# Shaping a nanobody against a sigma factor 70 region 4 protein

The target is an RNA polymerase sigma factor 70 region 4 type 2 domain-containing protein from Arcobacter sp. FWKO B, and the sequence used here may be just one domain of it.

Target sequence: MAVLDITGAVASNIKILQGELKNEKELIEVLKKRLTKKEFKVFVAMEEGIDESKIADMVKMDEDGVAETYQTVIKKLNQEKLKQELTL

Starting nanobody (VHH): QVQLVETGGGLVQAGGSLRLSCAASGSTFDILAMGWFRQAPGKEREFVATINFIIDYAYYADSVKGRFTISRDNGKNMVYLQMHSLKPEDTAIYYCAANENGLRLLESAVDYWGQGTQVTVSS

Predicted complex (target, then binder):
């Protein structure tokens, strides 16, 4: 199981990224501020490649809830306001 | 600054068990990951295990999978390395490591190191 590169995970989920992402520490600070705690955990766990059934157990929701939460995060990452906060 | 203190090292016979502890103190608010490295005599320091503080998820070197378990006290900056089925090749100084600049515990990018604790496994 690979150790997560969260900068790469964010970049790969943004359709149109203009500019450079902040460093990993600053990127995580923005994500903690703009995502709910469950949203952030779901994103990190999904990008780690953890099975959805295990993620559901970790965050105490069903698998459909995990999938919906993940899609919400992807939608948020593609909003211009958040993209501006994530970049230098 | 963060200080890391390892405890629990010692001498054990092959097949035995040990539990290492690492306590982090100081400005620990921003720690994102903690873990363990080890260095055997005449060898380079190598990764053993890490735990991601965002989701409390553990990663292991292939050489220790199934025998070692890293865990964390809920909400505390204490990590443990439970070692079972110890072999003479596990003999090393075990170093606690912590990182506040990323989730990956890469040796060249570790922010804080402990002093190390000796583990000796006799045949």
């Amino acid at each position: 199981m690979a150790v997560l590169d969260i900068t790469g995970a964010v970049a790969s989920n943004i359709k149109i990224l203009q500019g450079e992402l902040k460093n990993e520490k600053e990127l995580i600070e923005v994500l903690k501020k703009r995502l709910t705690k469950k949203e952030f955990k779901v994103f990190v766990a999904m990008e780690e490649g953890i099975d959805e059934s295990k993620i559901a157990d970790m965050v105490k929701m069903d698998e459909d809830g995990v999938a919906e939460t993940y899609q919400t995060v992807i939608k948020k990452l593609n909003q211009e306001k958040l993209k501006q906060e994530l970049t230098l | 600054q963060v200080q890391l203190v390892e405890t629990g090292g010692g001498l054990v016979q092959a097949g035995g068990s040990l539990r290492l502890s690492c306590a982090a103190s100081g400005s620990t608010f921003d720690i994102l990951a903690m873990g363990w490295f080890r260095q055997a005599p005449g060898k380079e320091r190598e990764f053993v295990a890490t735990i991601n503080f965002i989701i409390d998820y553990a990663y292991y070197a292939d050489s220790v999978k199934g025998r070692f378990t890293i865990s964390r006290d809920n909400g505390k900056n204490m990590v443990y390395l439970q070692m079972h089925s110890l072999k003479p090749e596990d003999t090393a100084i075990y170093y606690c490591a912590a990182n506040e600049n990323g989730l990956r515990l890469l040796e060249s990018a570790v922010d804080y190191w402990g002093q190390g604790t000796q583990v000796t496994v006799s045949s």

Residues are numbered sequentially along each chain, without an antibody numbering scheme. The site on the target has three parts: the N-terminal stretch from M1 to I6, a charged helical face from E24 to K32 with I28 in its middle, and a more hydrophobic patch around F40, V44, A45, I50 and M58, bordered by K41 and E48.

At the start, the binder's CDR2 covers that patch with I54, I55 and Y57, while its Y59 hydrogen-bonds to target E48. Binder L32 in CDR1 rests on target I28, and binder L103 and R104 in CDR3 meet the N-terminal stretch.

Every structure and binding outcome here is computed, and none is measured. Each mutant is made from the best design so far, called the baseline, and compared with it.

## CDR2 around target V44 and E48

With I55L, predicted binding comes out weaker than for the baseline. Binder I55 packs against target K41, V44, A45 and M58, whereas the leucine mutant cannot be placed reliably on the target. The two side chains are alike in size and hydrophobicity, so the position of the branch probably matters here. I55 stays.

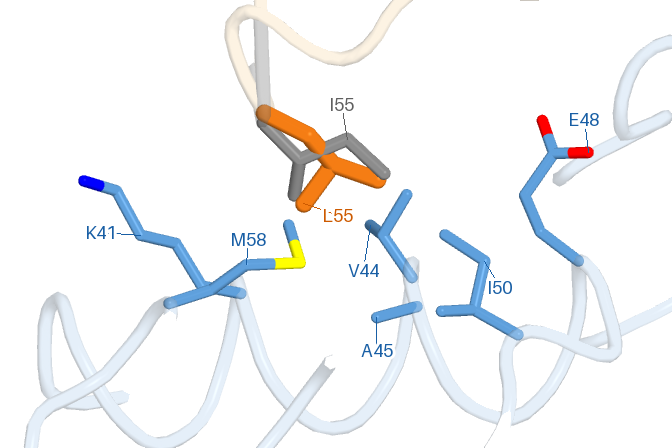
Binder I55L, with the old side chain in gray, the new one in orange, and target K41, V44, A45, E48, I50 and M58 in blue. Only one of the repeated predictions is pictured each time, with dashes for its possible hydrogen bonds; the text goes by what most predictions agree on, which may be fewer bonds.

As for Y59V, this mutant is predicted to bind the target more loosely. Binder Y59 lies against target M1, V3 and E48 and hydrogen-bonds to the glutamate, while valine only grazes target M1, A2 and V3. The long ring with its hydroxyl tip seems suited to bridging two parts of the site, and it is kept.

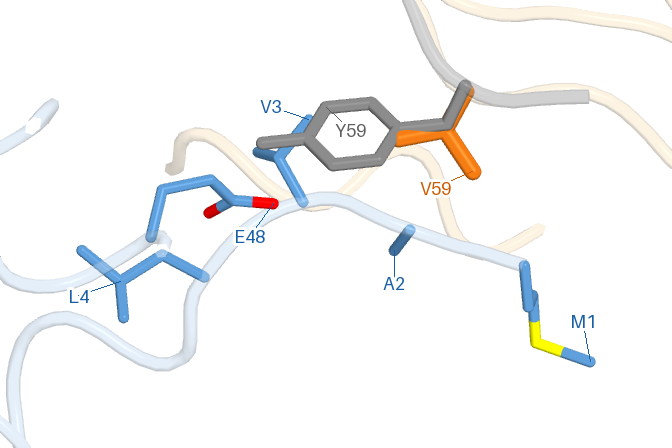
Binder Y59V beside target M1, A2, V3, L4 and E48.

Modelling N52Y suggests much poorer binding to the target. Binder N52 makes only glancing contact with target V44 and E48, yet with tyrosine no convincing complex emerges. A lightly touching residue may still occupy a tight space, with no room for a ring. The mutation is dropped.

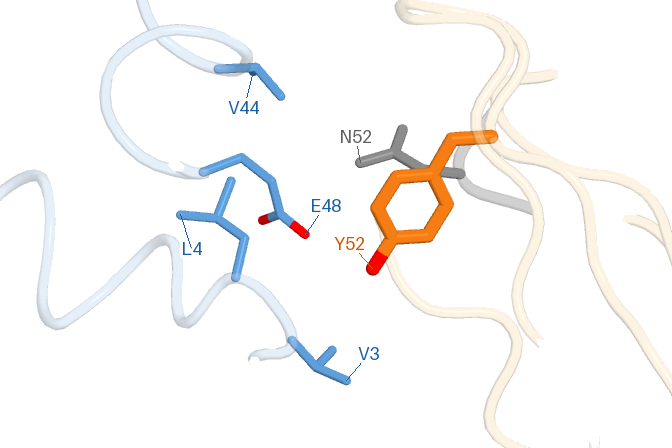
Binder N52Y with target V3, L4, V44 and E48.

## CDR3 beside target A2 and E24

L105F appears beneficial to predicted binding. Binder L105 has no consistent contact with the target, whereas F105 forms a backbone-to-backbone hydrogen bond with target A2. Next door, binder R104 stops packing against target D5. Since the new bond uses only main-chain atoms, the ring may act indirectly, by changing how the loop sits. L105F joins the baseline.

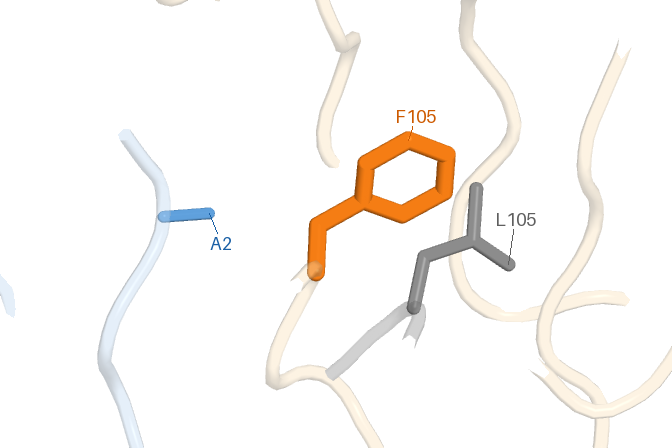
Binder L105F next to target A2.

Mutant G102S behaves in the model as a compromised binder. Binder G102 only brushes target E24. Serine hydrogen-bonds to it, and binder L103 gains packing against target I28, so the contacts do not explain the loss. One possibility is that the loop needs a backbone shape that glycine adopts more easily. G102 stays.

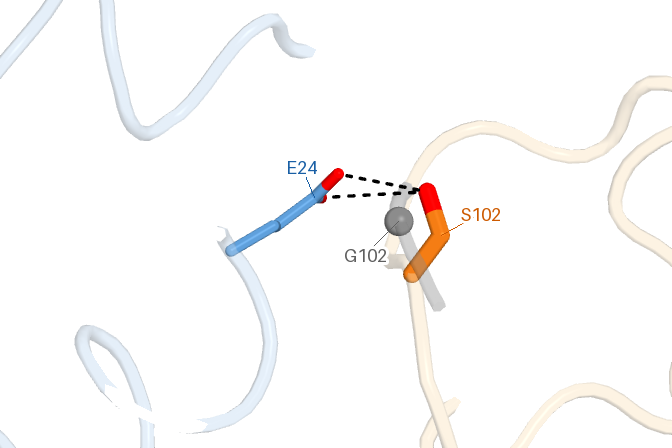
Binder G102S next to target E24.

## CDR2 against target F40

With I54V, computed binding comes out stronger than for the baseline. Binder I54 packs against target F40 and V44, and valine, one carbon smaller, keeps both and adds K41 as the binder shifts position. Binder I55 trades target K41 and M58 for E48, and binder Y57 also reaches E48.

The shift also ends a close approach between two negative charges, binder D30 and target E29. The benefit may therefore come from reseating the whole interface as much as from local fit. I54V is carried forward with L105F.

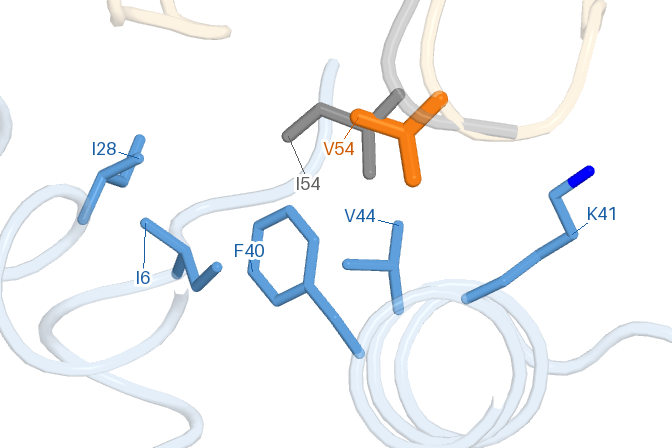
Binder I54V among target I6, I28, F40, K41 and V44.

## CDR3 along the charged helix

In the case of N101W, the mutant is expected to bind far more loosely. Binder N101 packs against target I28 and hydrogen-bonds to target K32 and the backbone of K25. With tryptophan, the model finds no dependable binding arrangement. The bulky indole probably cannot fit this space or reproduce the small amide's bonds, and N101 is retained.

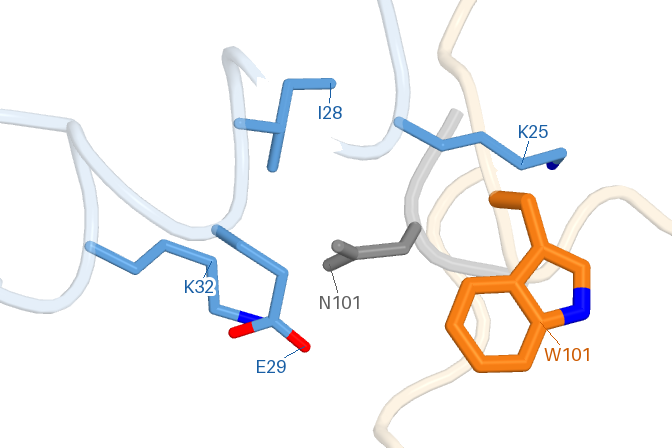
Binder N101W, laid onto the earlier design's pose, with target K25, I28, E29 and K32.

Modelling D111Y points to much poorer binding. Binder D111 forms a salt bridge with target K25, which tyrosine exchanges for a hydrogen bond to target E24. Packing changes elsewhere too: binder I55 and Y57 lose target E48 and binder Y59 loses V3, although I55 gains target K41 and L103 gains V44. A neutral hydrogen bond seems a poor substitute for the charge pair. D111 stays.

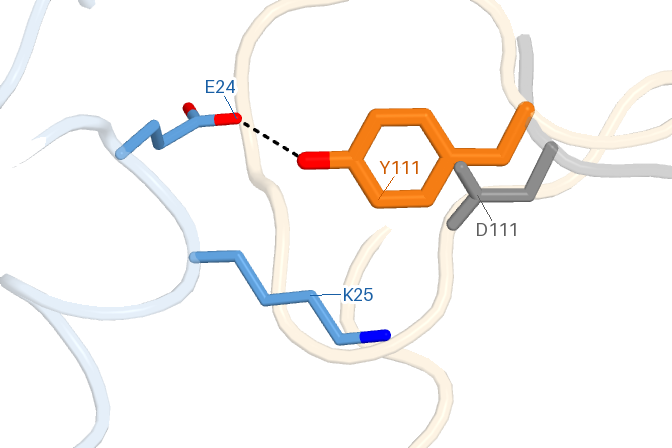
Binder D111Y beside target E24 and K25.

R104K appears, in the prediction, to benefit binding. In the current baseline, binder R104 packs against target E24 and makes a backbone hydrogen bond to it. Lysine keeps the bond without the packing, and binder I55 regains target M58. These small changes do not clearly explain the gain, though a slimmer side chain with the same charge may let the binder settle better. R104K joins I54V and L105F in the baseline.

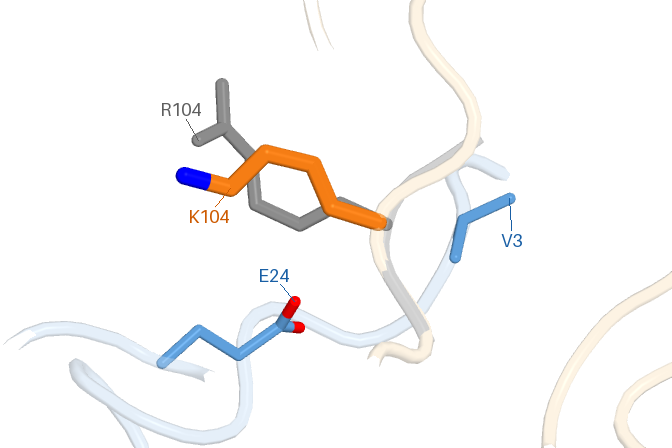
Binder R104K with target V3 and E24.

Mutant N101F is modelled as a severely compromised binder. Binder N101 now hydrogen-bonds to target E29 and K32 while resting on I28, and phenylalanine leaves the binder without a reliable placement. Its ring cannot make those bonds. Together with N101W, this suggests that the position needs a compact polar group, although size and polarity are not tested separately. The baseline is unchanged.

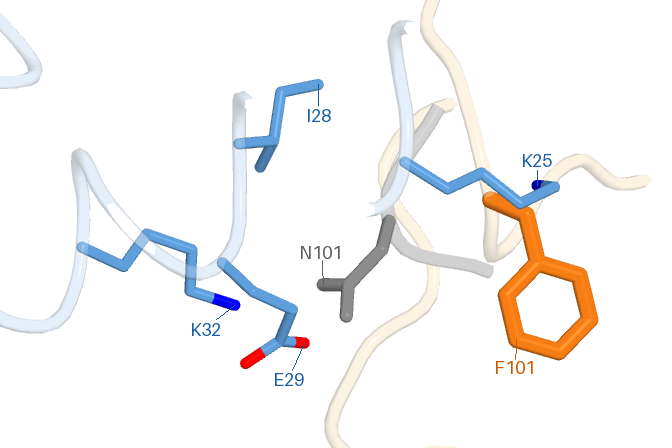
Binder N101F, overlaid on the earlier design's pose, with target K25, I28, E29 and K32.

## CDR2 from the target's N-terminus to its hydrophobic patch

T50W appears highly detrimental to predicted binding. Binder T50 lightly touches target V3, but the much larger tryptophan finds no lasting target contact. In CDR3, K104 gains packing against target E24 and F105 against V3, while L103 loses target I6. The added bulk may disturb the neighbouring loop while contributing nothing itself. T50 is kept.

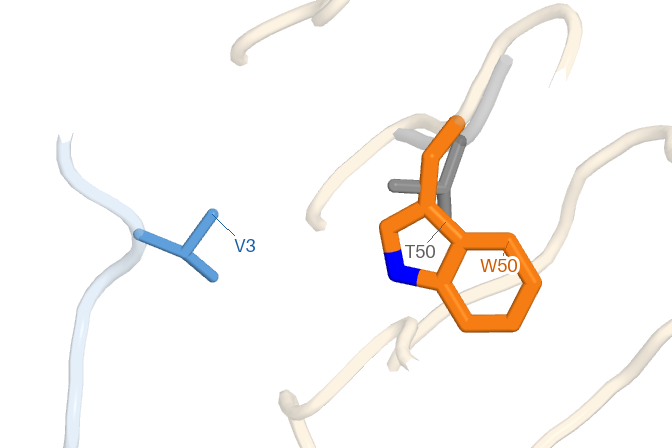
Binder T50W near target V3.

With Y57L, modelled binding comes out weaker than for the baseline. Like binder Y57, leucine packs against target E48 and I50. Elsewhere, binder K104 gains packing against target E24, and binder L103 again loses target I6. Touching the same residues does not guarantee an equal fit, and a flat ring may cover this surface better. Y57 stays.

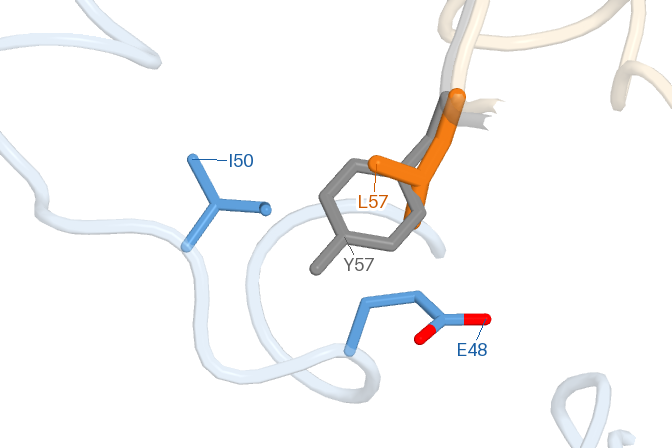
Binder Y57L beside target E48 and I50.

As for Y57T, the mutant is predicted to bind far more loosely. Threonine holds neither of the tyrosine's partners, target E48 and I50. Binder Y59 also loses its packing against target E48, as does L103 against I6, despite new packing of binder N101 and K104 against target K25 and E24, respectively. Threonine is probably too short to span a gap that leucine still crosses, and it is not adopted.

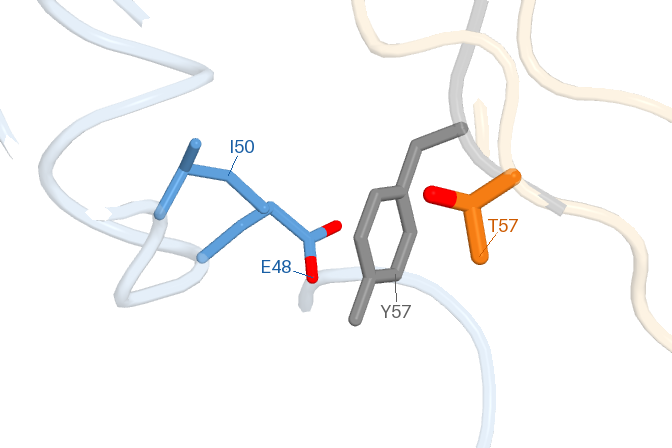
Binder Y57T with target E48 and I50.

Modelling V54S suggests much poorer binding to the target. Binder V54 nestles against target F40, K41 and V44, whereas the serine mutant yields no trustworthy complex. Shrinking this residue is evidently not helpful in itself: the patch seems to need nonpolar surface that serine lacks. V54 remains.

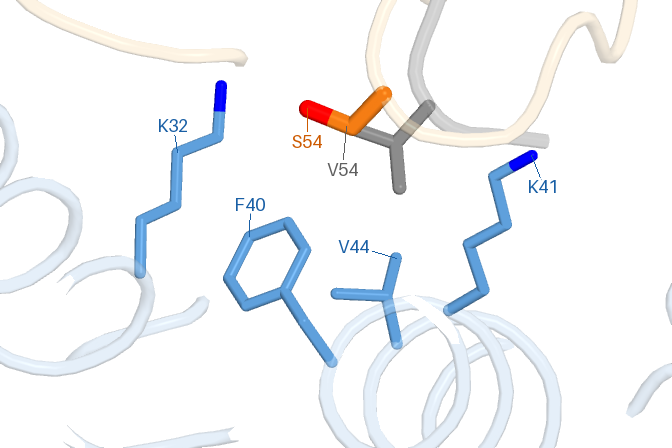
Binder V54S among target K32, F40, K41 and V44.

Y57F appears inconsequential for predicted binding. Phenylalanine keeps the tyrosine's packing against target E48 and I50 and adds target M1. Set beside the leucine and threonine mutants, this implies that the aromatic ring matters and the hydroxyl is dispensable. With no clear gain, the baseline keeps Y57.

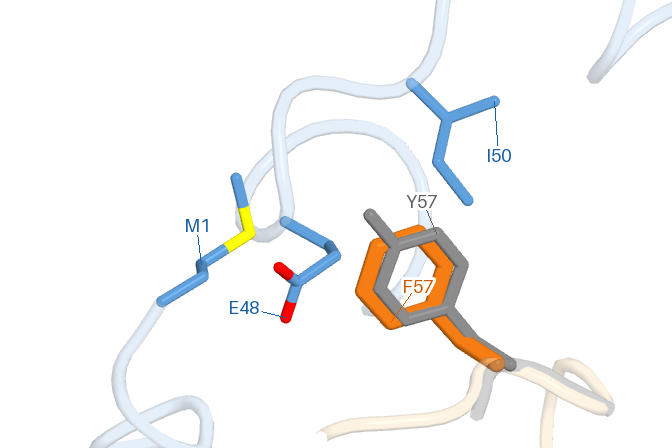
Binder Y57F beside target M1, E48 and I50.

Mutant V54I, which restores the starting residue, behaves in the model as a poorer binder. Isoleucine keeps target F40 and V44 but loses K41, and the binder shifts again. Binder I55 and Y57 exchange target E48 for K41 and M58, respectively, binder Y59 loses target V3, and binder D30 returns close to target E29. This reversal supports the idea that one extra carbon at position 54 changes how the whole binder sits. V54 stays.

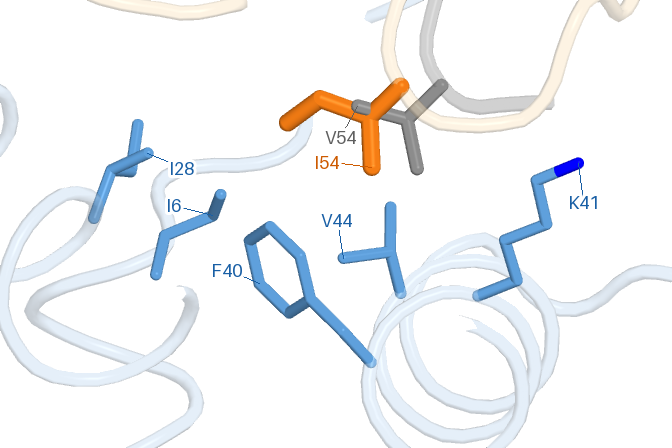
Binder V54I among target I6, I28, F40, K41 and V44.

## The whole interface

The best design carries I54V, R104K and L105F. It is predicted to bind far better than the starting nanobody, and its interface is modelled with confidence.

Final sequence: QVQLVETGGGLVQAGGSLRLSCAASGSTFDILAMGWFRQAPGKEREFVATINFVIDYAYYADSVKGRFTISRDNGKNMVYLQMHSLKPEDTAIYYCAANENGLKFLESAVDYWGQGTQVTVSS

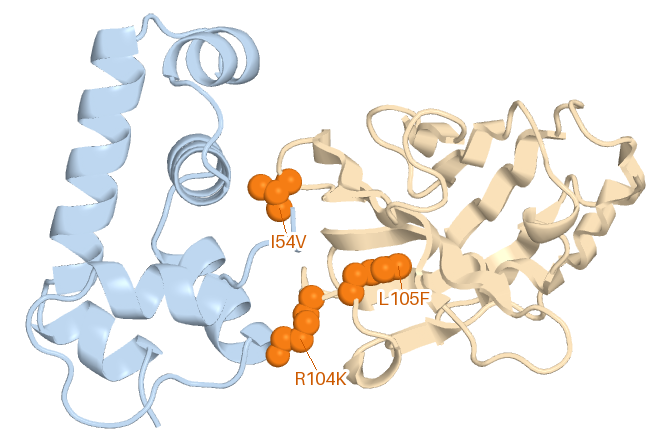
The whole final complex, with the target in pale blue, the binder in pale orange, and the side chains changed by I54V, R104K and L105F as orange spheres.

On the target's hydrophobic patch, the predictions favor closely fitted CDR2 side chains. Binder position 54 does best with valine against target F40, K41 and V44, and position 55 prefers isoleucine to leucine. Position 57 wants an aromatic ring over target E48 and I50, while tyrosine at 59 links target E48 to the N-terminal residues.

Along the charged helix, they favor compact polar partners and opposite charges. Binder N101 hydrogen-bonds to target E29 and K32, binder D111 pairs with target K25, and binder D30 pairs with target K32. Backbone hydrogen bonds join binder E100 to target K25, and binder L103 and K104 to target E24. Binder L32 and L103 add nonpolar contact with target I28 and I6, respectively. Lysine at binder position 104 and phenylalanine at 105 are preferred, perhaps for their effect on the loop.

The predictions argue against bulky aromatics at binder positions 50, 52, 101 and 111, small polar residues at 54 and 57, valine at 59, and serine in place of G102. Overall, they favor side chains that preserve the fit across all three parts of the site over those that simply add bulk or one more contact.